The target is a DUF6978 family protein from Lactococcus lactis.

Target sequence: MPETVYFQQLLEMIKTFQETYIELPLIRNQKRCEVISKYDENEKFVLIINRKGNKNLKNLSFLINSRTHGKRMVRLDMNGAPHDNPDGELIPTPHIHIHDEKHLDGRIAIPLENVTDKELIDELYESMLFFLDYNSIEVDGINFVQGLEV

Starting minibinder: RRVPVSEADLERLMRRALERGGEDGLELMDALHAQMLRASDDPAMRARAREIYERYRRRLEAQIEEERRAQ

Backbone model:
């Protein structure tokens, strides 16, 4: 049986990509990346950069999950529908879902402006860099490449 | 044992735990320190990790005490 692992330890442990070349997803597509803890090879994660959306060409969200523990961790929605929080408050995008106990396993969305002072807009690269840093994923030595938009 | 432990990584980990604060911050700090110790068998780096950890732990303990006195 796996030991209980604190959510915050998973969030803060330093993580690295398994590749040095990452092609960012085209509009209406997504990219899945394997990510591993730098100092604990048994801790493995999946990062998803999502631009899927039939009617929204600007759809943009980011997710990270622990593969080792089968646990959703963090989701950042840069646009899309507002989220209905359990207290009845409607939280517009951009907002973030944190899958810890304090946030009811992601049922509570937090306005992004409450998490960072950065003025993030619905833009792929800067939003990605914020999300990677938030989840302690190293970017040094990684080449992120935009595909051809059609 | 697989990857040399980076002093910059140690500082980042302790700083993030300090920013979290409170008893939760102490628990996180202790857990991250234990993880880093498991990753290194180099006595010099283990000693350096302990030095950094103790410095940040003292700072967090002081913050917790200051908050306690303010109530």
């Amino acid at each position: 049986m796996p030991e209980t692992v604190y959510f915050q330890q998973l969030l803060e442990m330093i993580k690295t990509f398994q590749e040095t070349y990452i092609e960012l997803p085209l509009i209406r597509n997504q990219k899945r990346c394997e990510v591993i803890s730098k100092y604990d090879e048994n801790e493995k994660f999946v990062l998803i950069i999502n631009r899927k959306g039939n009617k929204n060409l600007k759809n943009l969200s980011f997710l990270i999950n622990s593969r080792t523990h089968g646990k959703r961790m963090v989701r950042l929605d840069m646009n899309g529908a507002p989220h209905d929080n359990p207290d009845g408050e409607l939280i517009p995008t951009p907002h973030i879902h944190i899958h810890d106990e304090k946030h009811l396993d992601g049922r509570i969305a937090i306005p992004l402006e409450n998490v960072t002072d950065k003025e993030l807009i619905d833009e792929l690269y800067e939003s990605m860099l914020f999300f990677l840093d938030y989840n302690s994923i190293e970017v040094d030595g990684i080449n992120f490449v935009q595909g051809l938009e059609v | 044992r697989r990857v040399p432990v980076s002093e910059a990584d140690l500082e980042r980990l302790m700083r993030r735990a300090l920013e979290r604060g409170g008893e939760d911050g102490l628990e996180l700090m202790d857990a991250l320190h234990a993880q880093m110790l498991r990753a290194s068998d180099d006595p010099a780096m283990r000693a350096r990790a302990r030095e950094i950890y103790e410095r940040y732990r003292r700072r967090l303990e002081a913050q917790i005490e200051e908050e306690r006195r303010a109530q």

All structures and binding effects described here come from computer modelling, and none was tested experimentally.

## Trial 1: positions 13, 28 and 38

Leu13→Val/Leu28→Trp/Arg38→Lys was predicted to bind much worse than the starting design, which remained the current lead. The binder's Leu13, in helix 1, had rested against target Ile14. In helix 2, Leu28 had packed against target Gln8 and Gln9, while Arg38 only grazed Gln9. The variant had no reliable binding pose. A bulky tryptophan may have crowded the glutamines, but the three mutations could not be separated.

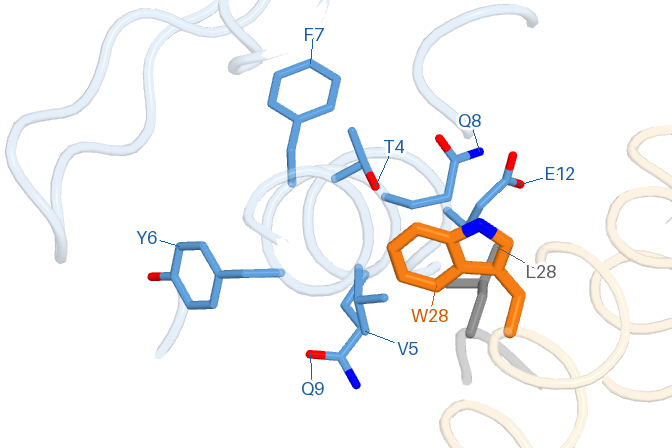
Leu28→Trp near target Gln8 and Gln9, with the old side chain in gray, the new one in orange and target residues in blue. In every panel, a dashed line is a polar contact in that particular model; a bond that most other predictions lack is treated as absent in the text.

## Trial 2: position 16

Predicted affinity decreased sharply with Arg16→Asn. This helix 1 arginine had packed against target Glu12, formed a salt bridge with it and hydrogen-bonded to the backbone of target Tyr134. After the mutation, the binder could not be placed with confidence. Asparagine is short and neutral, so it probably could neither span those partners nor complement the glutamate's charge.

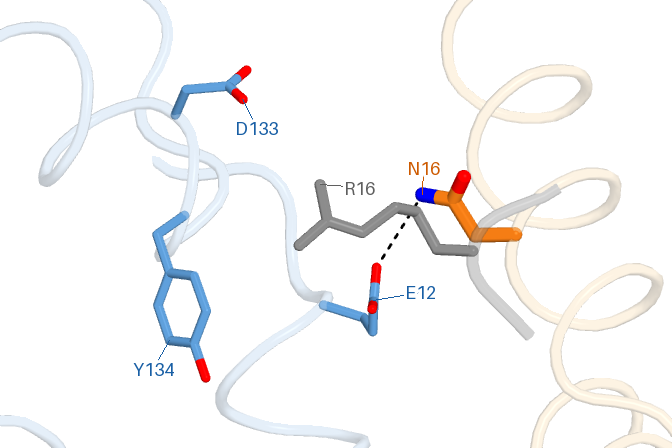
Arg16→Asn with target Glu12, Asp133 and Tyr134.

## Trial 3: positions 2, 13 and 32

Arg2→His/Leu13→Phe/Leu32→Thr was expected to reduce affinity greatly. The binder's Arg2, in the N-terminal loop, had no lasting contact, and Leu32 in helix 2 only brushed target Gln9 and Glu12. No dependable pose emerged. An aromatic ring might have been too large where Leu13 met target Ile14, though a polar threonine could also have unsettled helix 2.

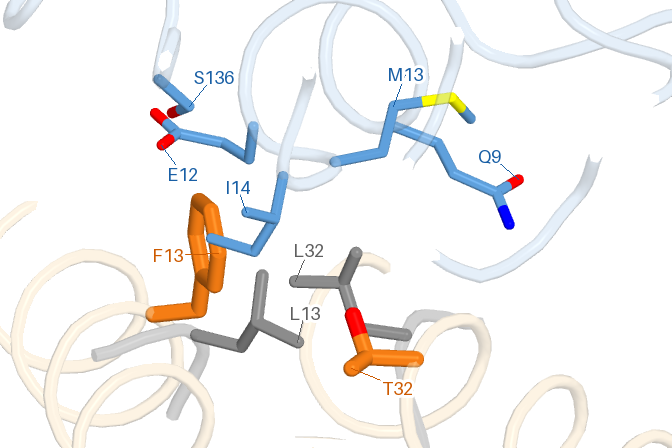
Leu13→Phe/Leu32→Thr overlaid on the earlier pose, near target Gln9, Glu12, Met13 and Ile14.

## Trial 4: position 36

The Met36→His variant was predicted to bind far worse. Met36, in helix 2, had lain against target Tyr39, and the modelled binding mode became uncertain without it. A flexible, nonpolar methionine can mould itself to an aromatic ring, which the stiffer, more polar histidine probably could not do here.

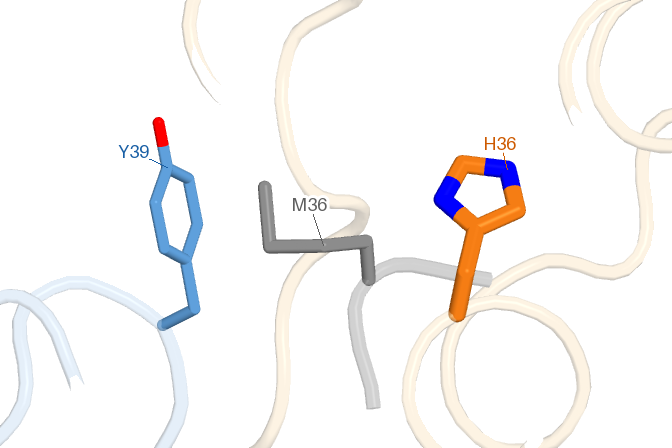
Met36→His beside target Tyr39.

## Trial 5: position 35

Gln35→Leu caused a large decrease in predicted affinity. The glutamine, in helix 2, had packed against target Met13. Leucine lay against target Asp40 instead, and the binder shifted. Although leucine might seem a natural partner for methionine, its shorter, branched side chain may have fitted this spot poorly.

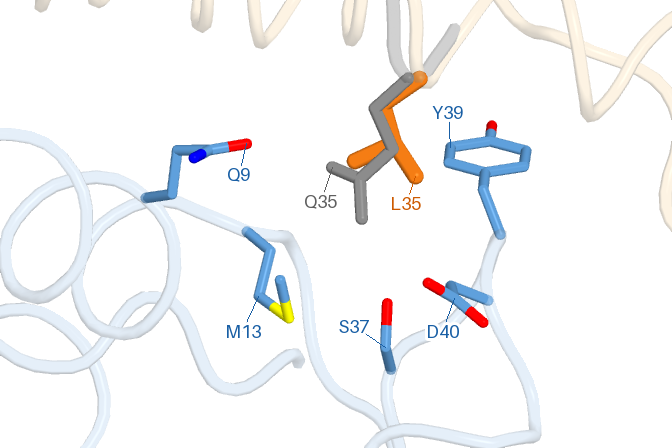
Gln35→Leu among target Met13, Tyr39 and Asp40.

## Trial 6: positions 3, 13 and 27

With Val3→Leu/Leu13→Phe/Glu27→Gln, the design was predicted to bind much worse. The binder's loop residue Val3 had packed against target Lys38, and Leu13 against target Ile14, whereas Glu27 in helix 2 had no stable partner. The variant's placement was unreliable. Phe13 had now appeared in two such variants, which suggested a poor fit without isolating it as the cause.

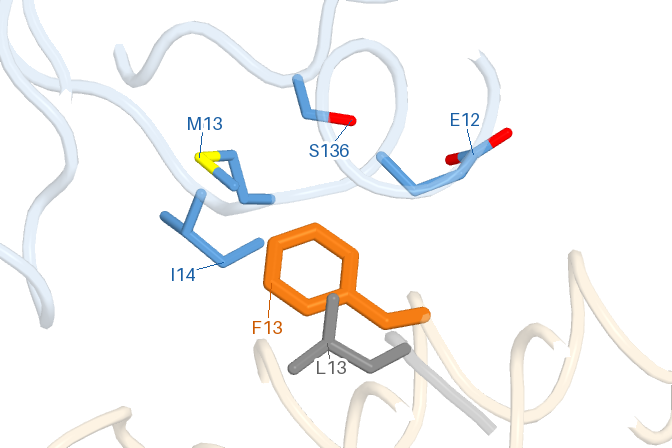
Leu13→Phe overlaid on the earlier pose, near target Glu12, Met13, Ile14 and Ser136.

## Trial 7: positions 12, 20 and 27

Predicted affinity fell steeply for Arg12→Tyr/Arg20→Ser/Glu27→Lys. In helix 1, Arg12 had formed a salt bridge with target Asp133 and hydrogen bonds to its backbone and to target Ser136. Arg20 had packed against and hydrogen-bonded to target Gln8, while Glu27 made no regular contact. No clear pose remained, plausibly because two long hydrogen-bond donors were removed at once.

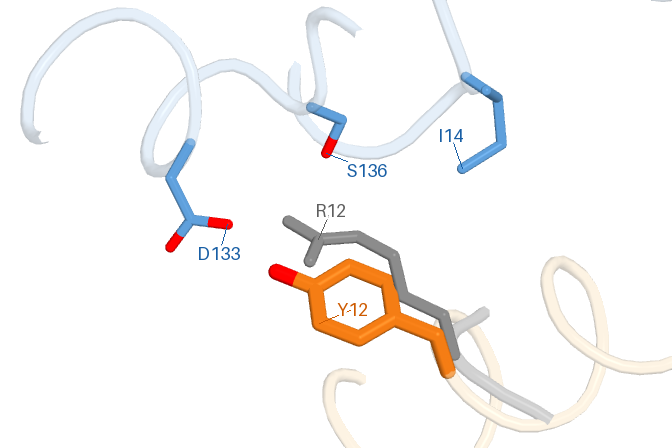
Arg12→Tyr overlaid on the earlier pose, with target Ile14, Asp133 and Ser136.

## Trial 8: position 32

Leu32→Ile was expected to reduce affinity. Leucine's light touch on target Gln9 and Glu12 disappeared. Elsewhere, the binder's Arg12 lost both links to target Asp133, and its Val5 left target Tyr39. New contacts, from Arg16 to target Ser136 and from Leu28 to target Val5, apparently did not compensate. Isoleucine branches closer to the backbone and may have altered how the helices sat together.

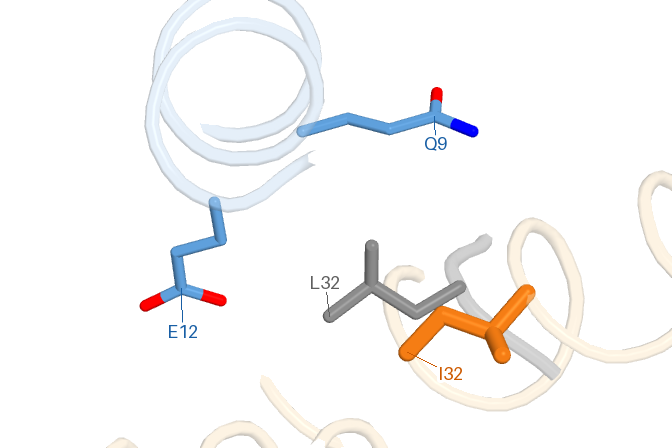
Leu32→Ile near target Gln9 and Glu12.

## Trial 9: position 38

The Arg38→Met variant was predicted to bind far worse, and no trustworthy pose was found for it. The binder's arginine had made only a glancing contact with target Gln9, so the contacts did not explain a loss this large.

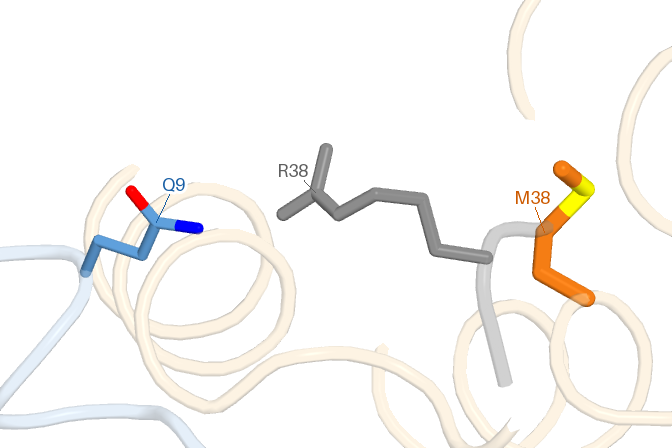
Arg38→Met overlaid on the earlier pose, with target Gln9.

## Trial 10: position 12

Predicted affinity decreased with Arg12→Lys, even though the charge was preserved. Arginine had engaged the side chain and backbone of target Asp133 as well as target Ser136, whereas lysine merely grazed target Ile14. The site seemed to need arginine's reach and its broad guanidinium group, which can donate hydrogen bonds to several partners at once.

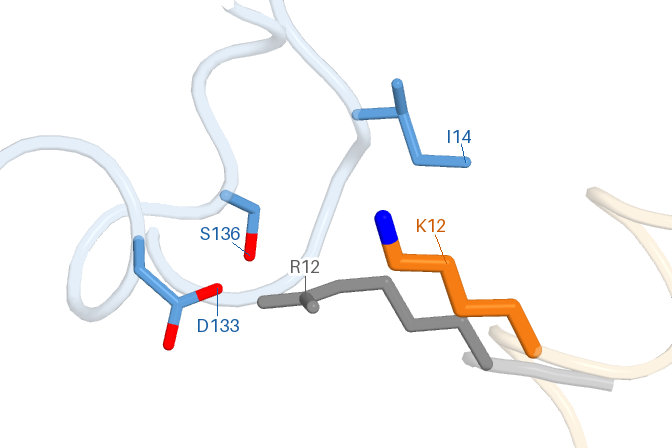
Arg12→Lys with target Ile14, Asp133 and Ser136.

## Trial 11: positions 27, 35 and 38

Glu27→Arg/Gln35→Ile/Arg38→Met, all in helix 2, was expected to reduce affinity severely. Of the original residues, only Gln35 had a substantial contact, with target Met13. The new complex could not be modelled confidently. Arg38→Met had done similar damage alone, so little could be learned about the other two mutations.

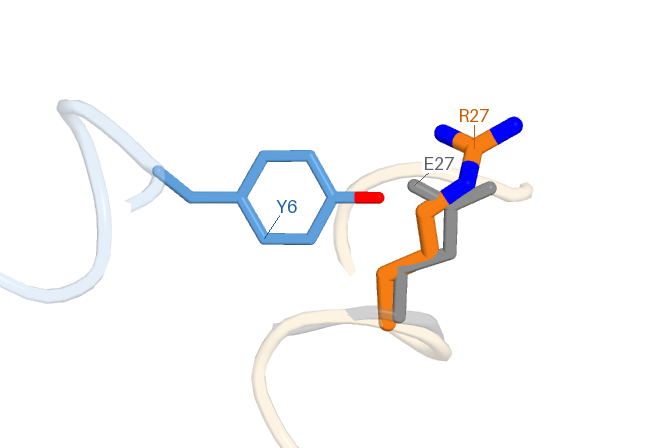
Glu27→Arg overlaid on the earlier pose, near target Tyr6.

## Trial 12: positions 9, 12 and 16

Asp9→Asn/Arg12→Leu/Arg16→Tyr was predicted to bind much worse, with no well-defined pose. The binder's Asp9 had packed against target Ile14 and Tyr39, hydrogen-bonded to that tyrosine and formed a salt bridge with target Lys38, although it also sat near the like-charged target Glu138. Arg12 and Arg16 had paired with target Asp133 and Glu12. Removing three salt bridges from helix 1 probably outweighed any relief from repulsion.

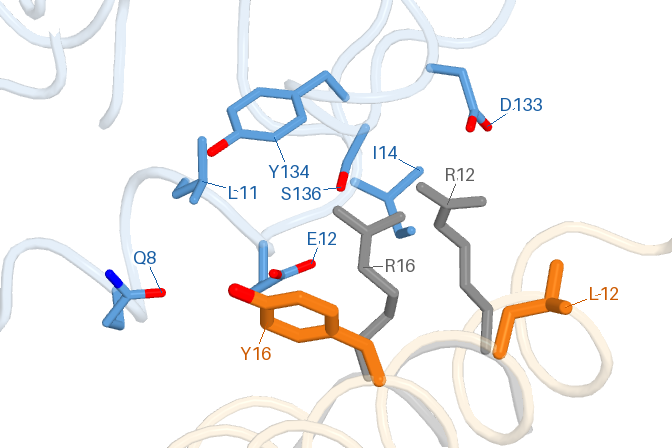
Arg12→Leu/Arg16→Tyr overlaid on the earlier pose, near target Glu12, Asp133, Tyr134 and Ser136.

## Trial 13: position 27

Glu27→Leu was predicted to bind better and became the current lead. Glutamate had found no consistent partner, but leucine packed against target Pro2. The binder's Gln35 also gained packing with target Asp40, while its Val5 and Arg20 lost packing with target Tyr39 and Gln8, respectively. A nonpolar side chain probably suited the proline ring and extended the interface toward the target's N-terminus.

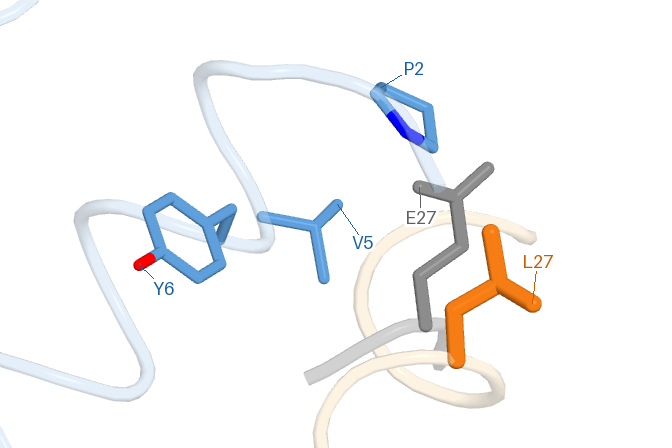
Glu27→Leu with target Pro2, Val5 and Tyr6.

## Trial 14: positions 16, 35 and 38

Relative to the Leu27 lead, predicted affinity dropped greatly with Arg16→Gly/Gln35→Leu/Arg38→Tyr. Arg16 had held its salt bridge to target Glu12. Gln35 had packed against target Met13 and Asp40 and hydrogen-bonded to the latter, which Arg38 just brushed. The variant had no convincing pose. All three positions had already proved sensitive, and glycine may also have weakened helix 1.

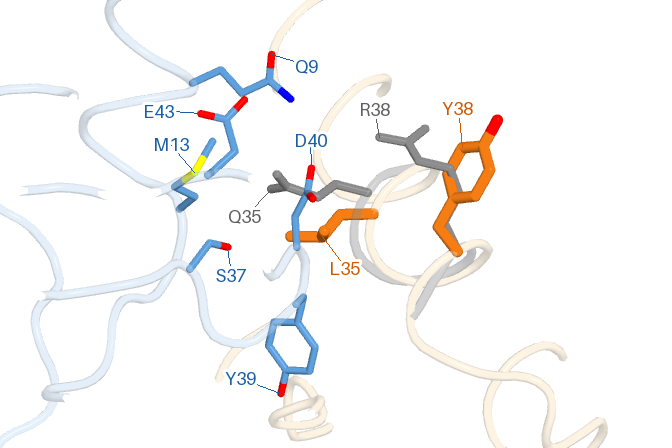
Gln35→Leu/Arg38→Tyr overlaid on the earlier pose, near target Met13, Tyr39 and Asp40.

## Trial 15: position 13

Leu13→Gln was expected to enhance affinity, and it joined Leu27 in the current lead. Glutamine kept the packing against target Ile14 and added a hydrogen bond to the backbone of target Glu12. The binder's Arg12 gained packing and a hydrogen bond with target Ser136, and Arg16 bonded to the backbone of target Tyr134, though Arg20 lost its hydrogen bond to target Gln8. The likely advantage was an amide that could satisfy exposed backbone, something leucine, valine and phenylalanine side chains cannot do.

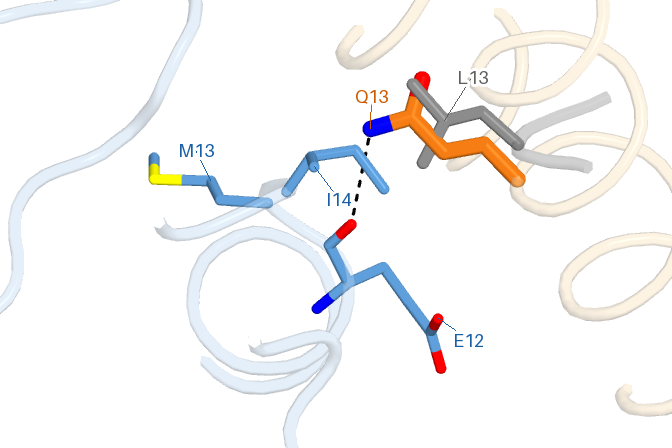
Leu13→Gln with target Glu12, Met13 and Ile14.

## Trial 16: position 12

Arg12→Tyr, this time alone, was predicted to bind far worse than the current lead. Arginine's network with target Asp133 and Ser136 vanished, tyrosine found no lasting partner, and the binder adopted a different pose. Together with the lysine result, this suggested that Arg12 helped fix the binder's orientation.

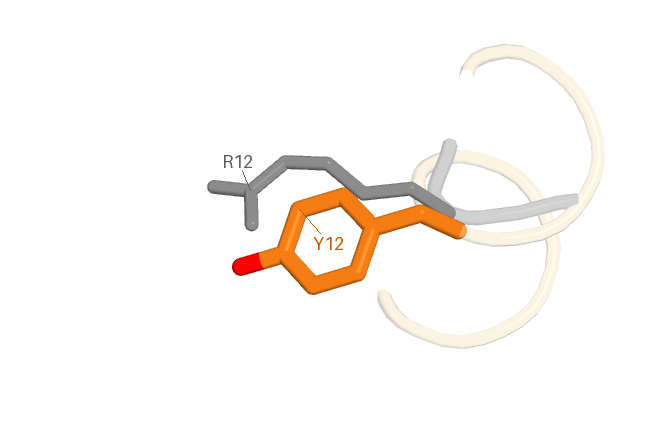
Arg12→Tyr with the old binder overlaid on the new pose, where no target residue is near enough to be drawn.

## Trial 17: positions 1, 5 and 35

A large decrease in predicted affinity followed Arg1→Gln/Val5→Ile/Gln35→Leu. The binder's loop residues Arg1 and Val5 had only skimmed target Glu41 and Tyr39, respectively, while Gln35 packed against target Met13 and Asp40. The variant's position on the target was uncertain. Leu35 was the likeliest cause, given its earlier result alone, but the loop mutations may have contributed.

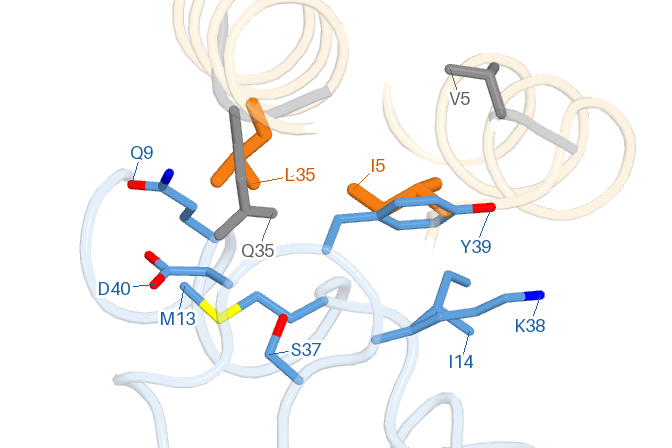
Val5→Ile/Gln35→Leu overlaid on the earlier pose, near target Met13, Lys38, Tyr39 and Asp40.

## Trial 18: position 24

Asp24→Asn was expected to reduce affinity sharply, and it left no credible pose. The binder's Asp24, early in helix 2, had packed against target Val5. Asparagine is almost the same size, so that contact hardly explained the result. The negative charge may have mattered, perhaps by stabilizing the start of the helix.

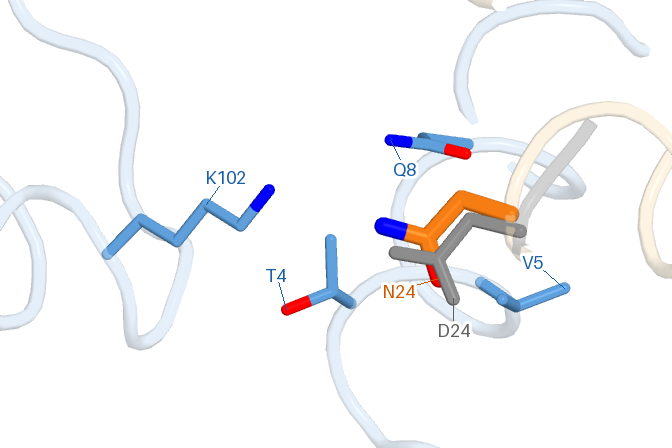
Asp24→Asn overlaid on the earlier pose, with target Thr4, Val5, Gln8 and Lys102.

## Trial 19: positions 6, 35 and 63

Predicted affinity increased with Ser6→Arg/Gln35→Met/Gln63→Arg, and all three mutations entered the current lead. In the binder's loop, Arg6 kept serine's backbone hydrogen bond to target Tyr39 and added salt bridges to target Glu138 and Asp140, despite lying near the positive target Lys38. Met35 retained the packing against target Met13 and Asp40 and also reached Tyr39. Like glutamine, methionine is unbranched and flexible, which may be why it fitted where leucine had not. Position 63, in helix 3, had no stable contact before or after.

Elsewhere, the binder's Val5 packed against target Tyr39 again, Gln13 moved its hydrogen bond from the backbone of target Glu12 to that of Ile14, and Leu32 lost packing with target Glu12. Arg6 and Met35 were both plausible contributors, but neither was tried alone.

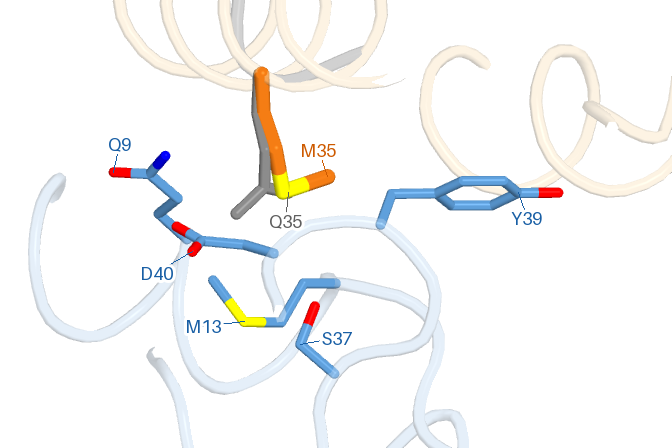
Gln35→Met among target Met13, Tyr39 and Asp40.

## What this target wants from a binder

The best design came from trial 19 and carried Ser6→Arg/Leu13→Gln/Glu27→Leu/Gln35→Met/Gln63→Arg. It was predicted to bind far better than the starting design, with a confidently modelled interface.

Final sequence: RRVPVREADLERQMRRALERGGEDGLLLMDALHAMMLRASDDPAMRARAREIYERYRRRLEARIEEERRAQ

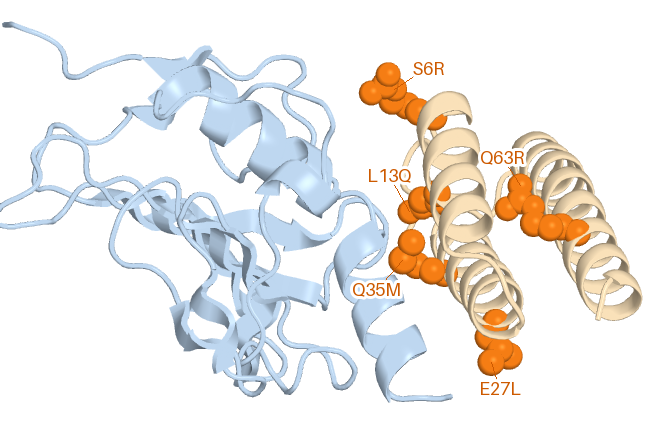
The whole final complex, with the target in pale blue, the binder in pale orange and side chains that differ from the start as orange spheres.

Along helix 1, the predictions favored long polar side chains. Arg12 engaged target Asp133 and Ser136, while Arg16 engaged target Glu12 and the Tyr134 backbone. Gln13 both packed against target Ile14 and bonded to its backbone. With less direct evidence, the models also supported Asp9 opposite target Lys38, Arg20 opposite target Gln8 and Glu12, and Arg6 opposite target Glu138 and Asp140.

Along helix 2, they mostly favored nonpolar packing. Leu27 covered target Pro2 and Val5, and Leu28 lay against target Gln8 and Gln9. Met35, Met36 and Ala39 gathered around target Tyr39, joined by the binder's loop residues Val3 and Val5. Position 35 appeared to need an unbranched, flexible side chain.

The predictions argued against lysine or tyrosine at binder position 12, asparagine at 16, leucine at 35 and histidine at 36. Phenylalanine at 13 and tryptophan at 28 were also suspect, though they were only tried in combinations. The models further favored keeping Asp24, Leu32 and Arg38, since replacing any one of them lowered predicted affinity despite its modest contact with the target.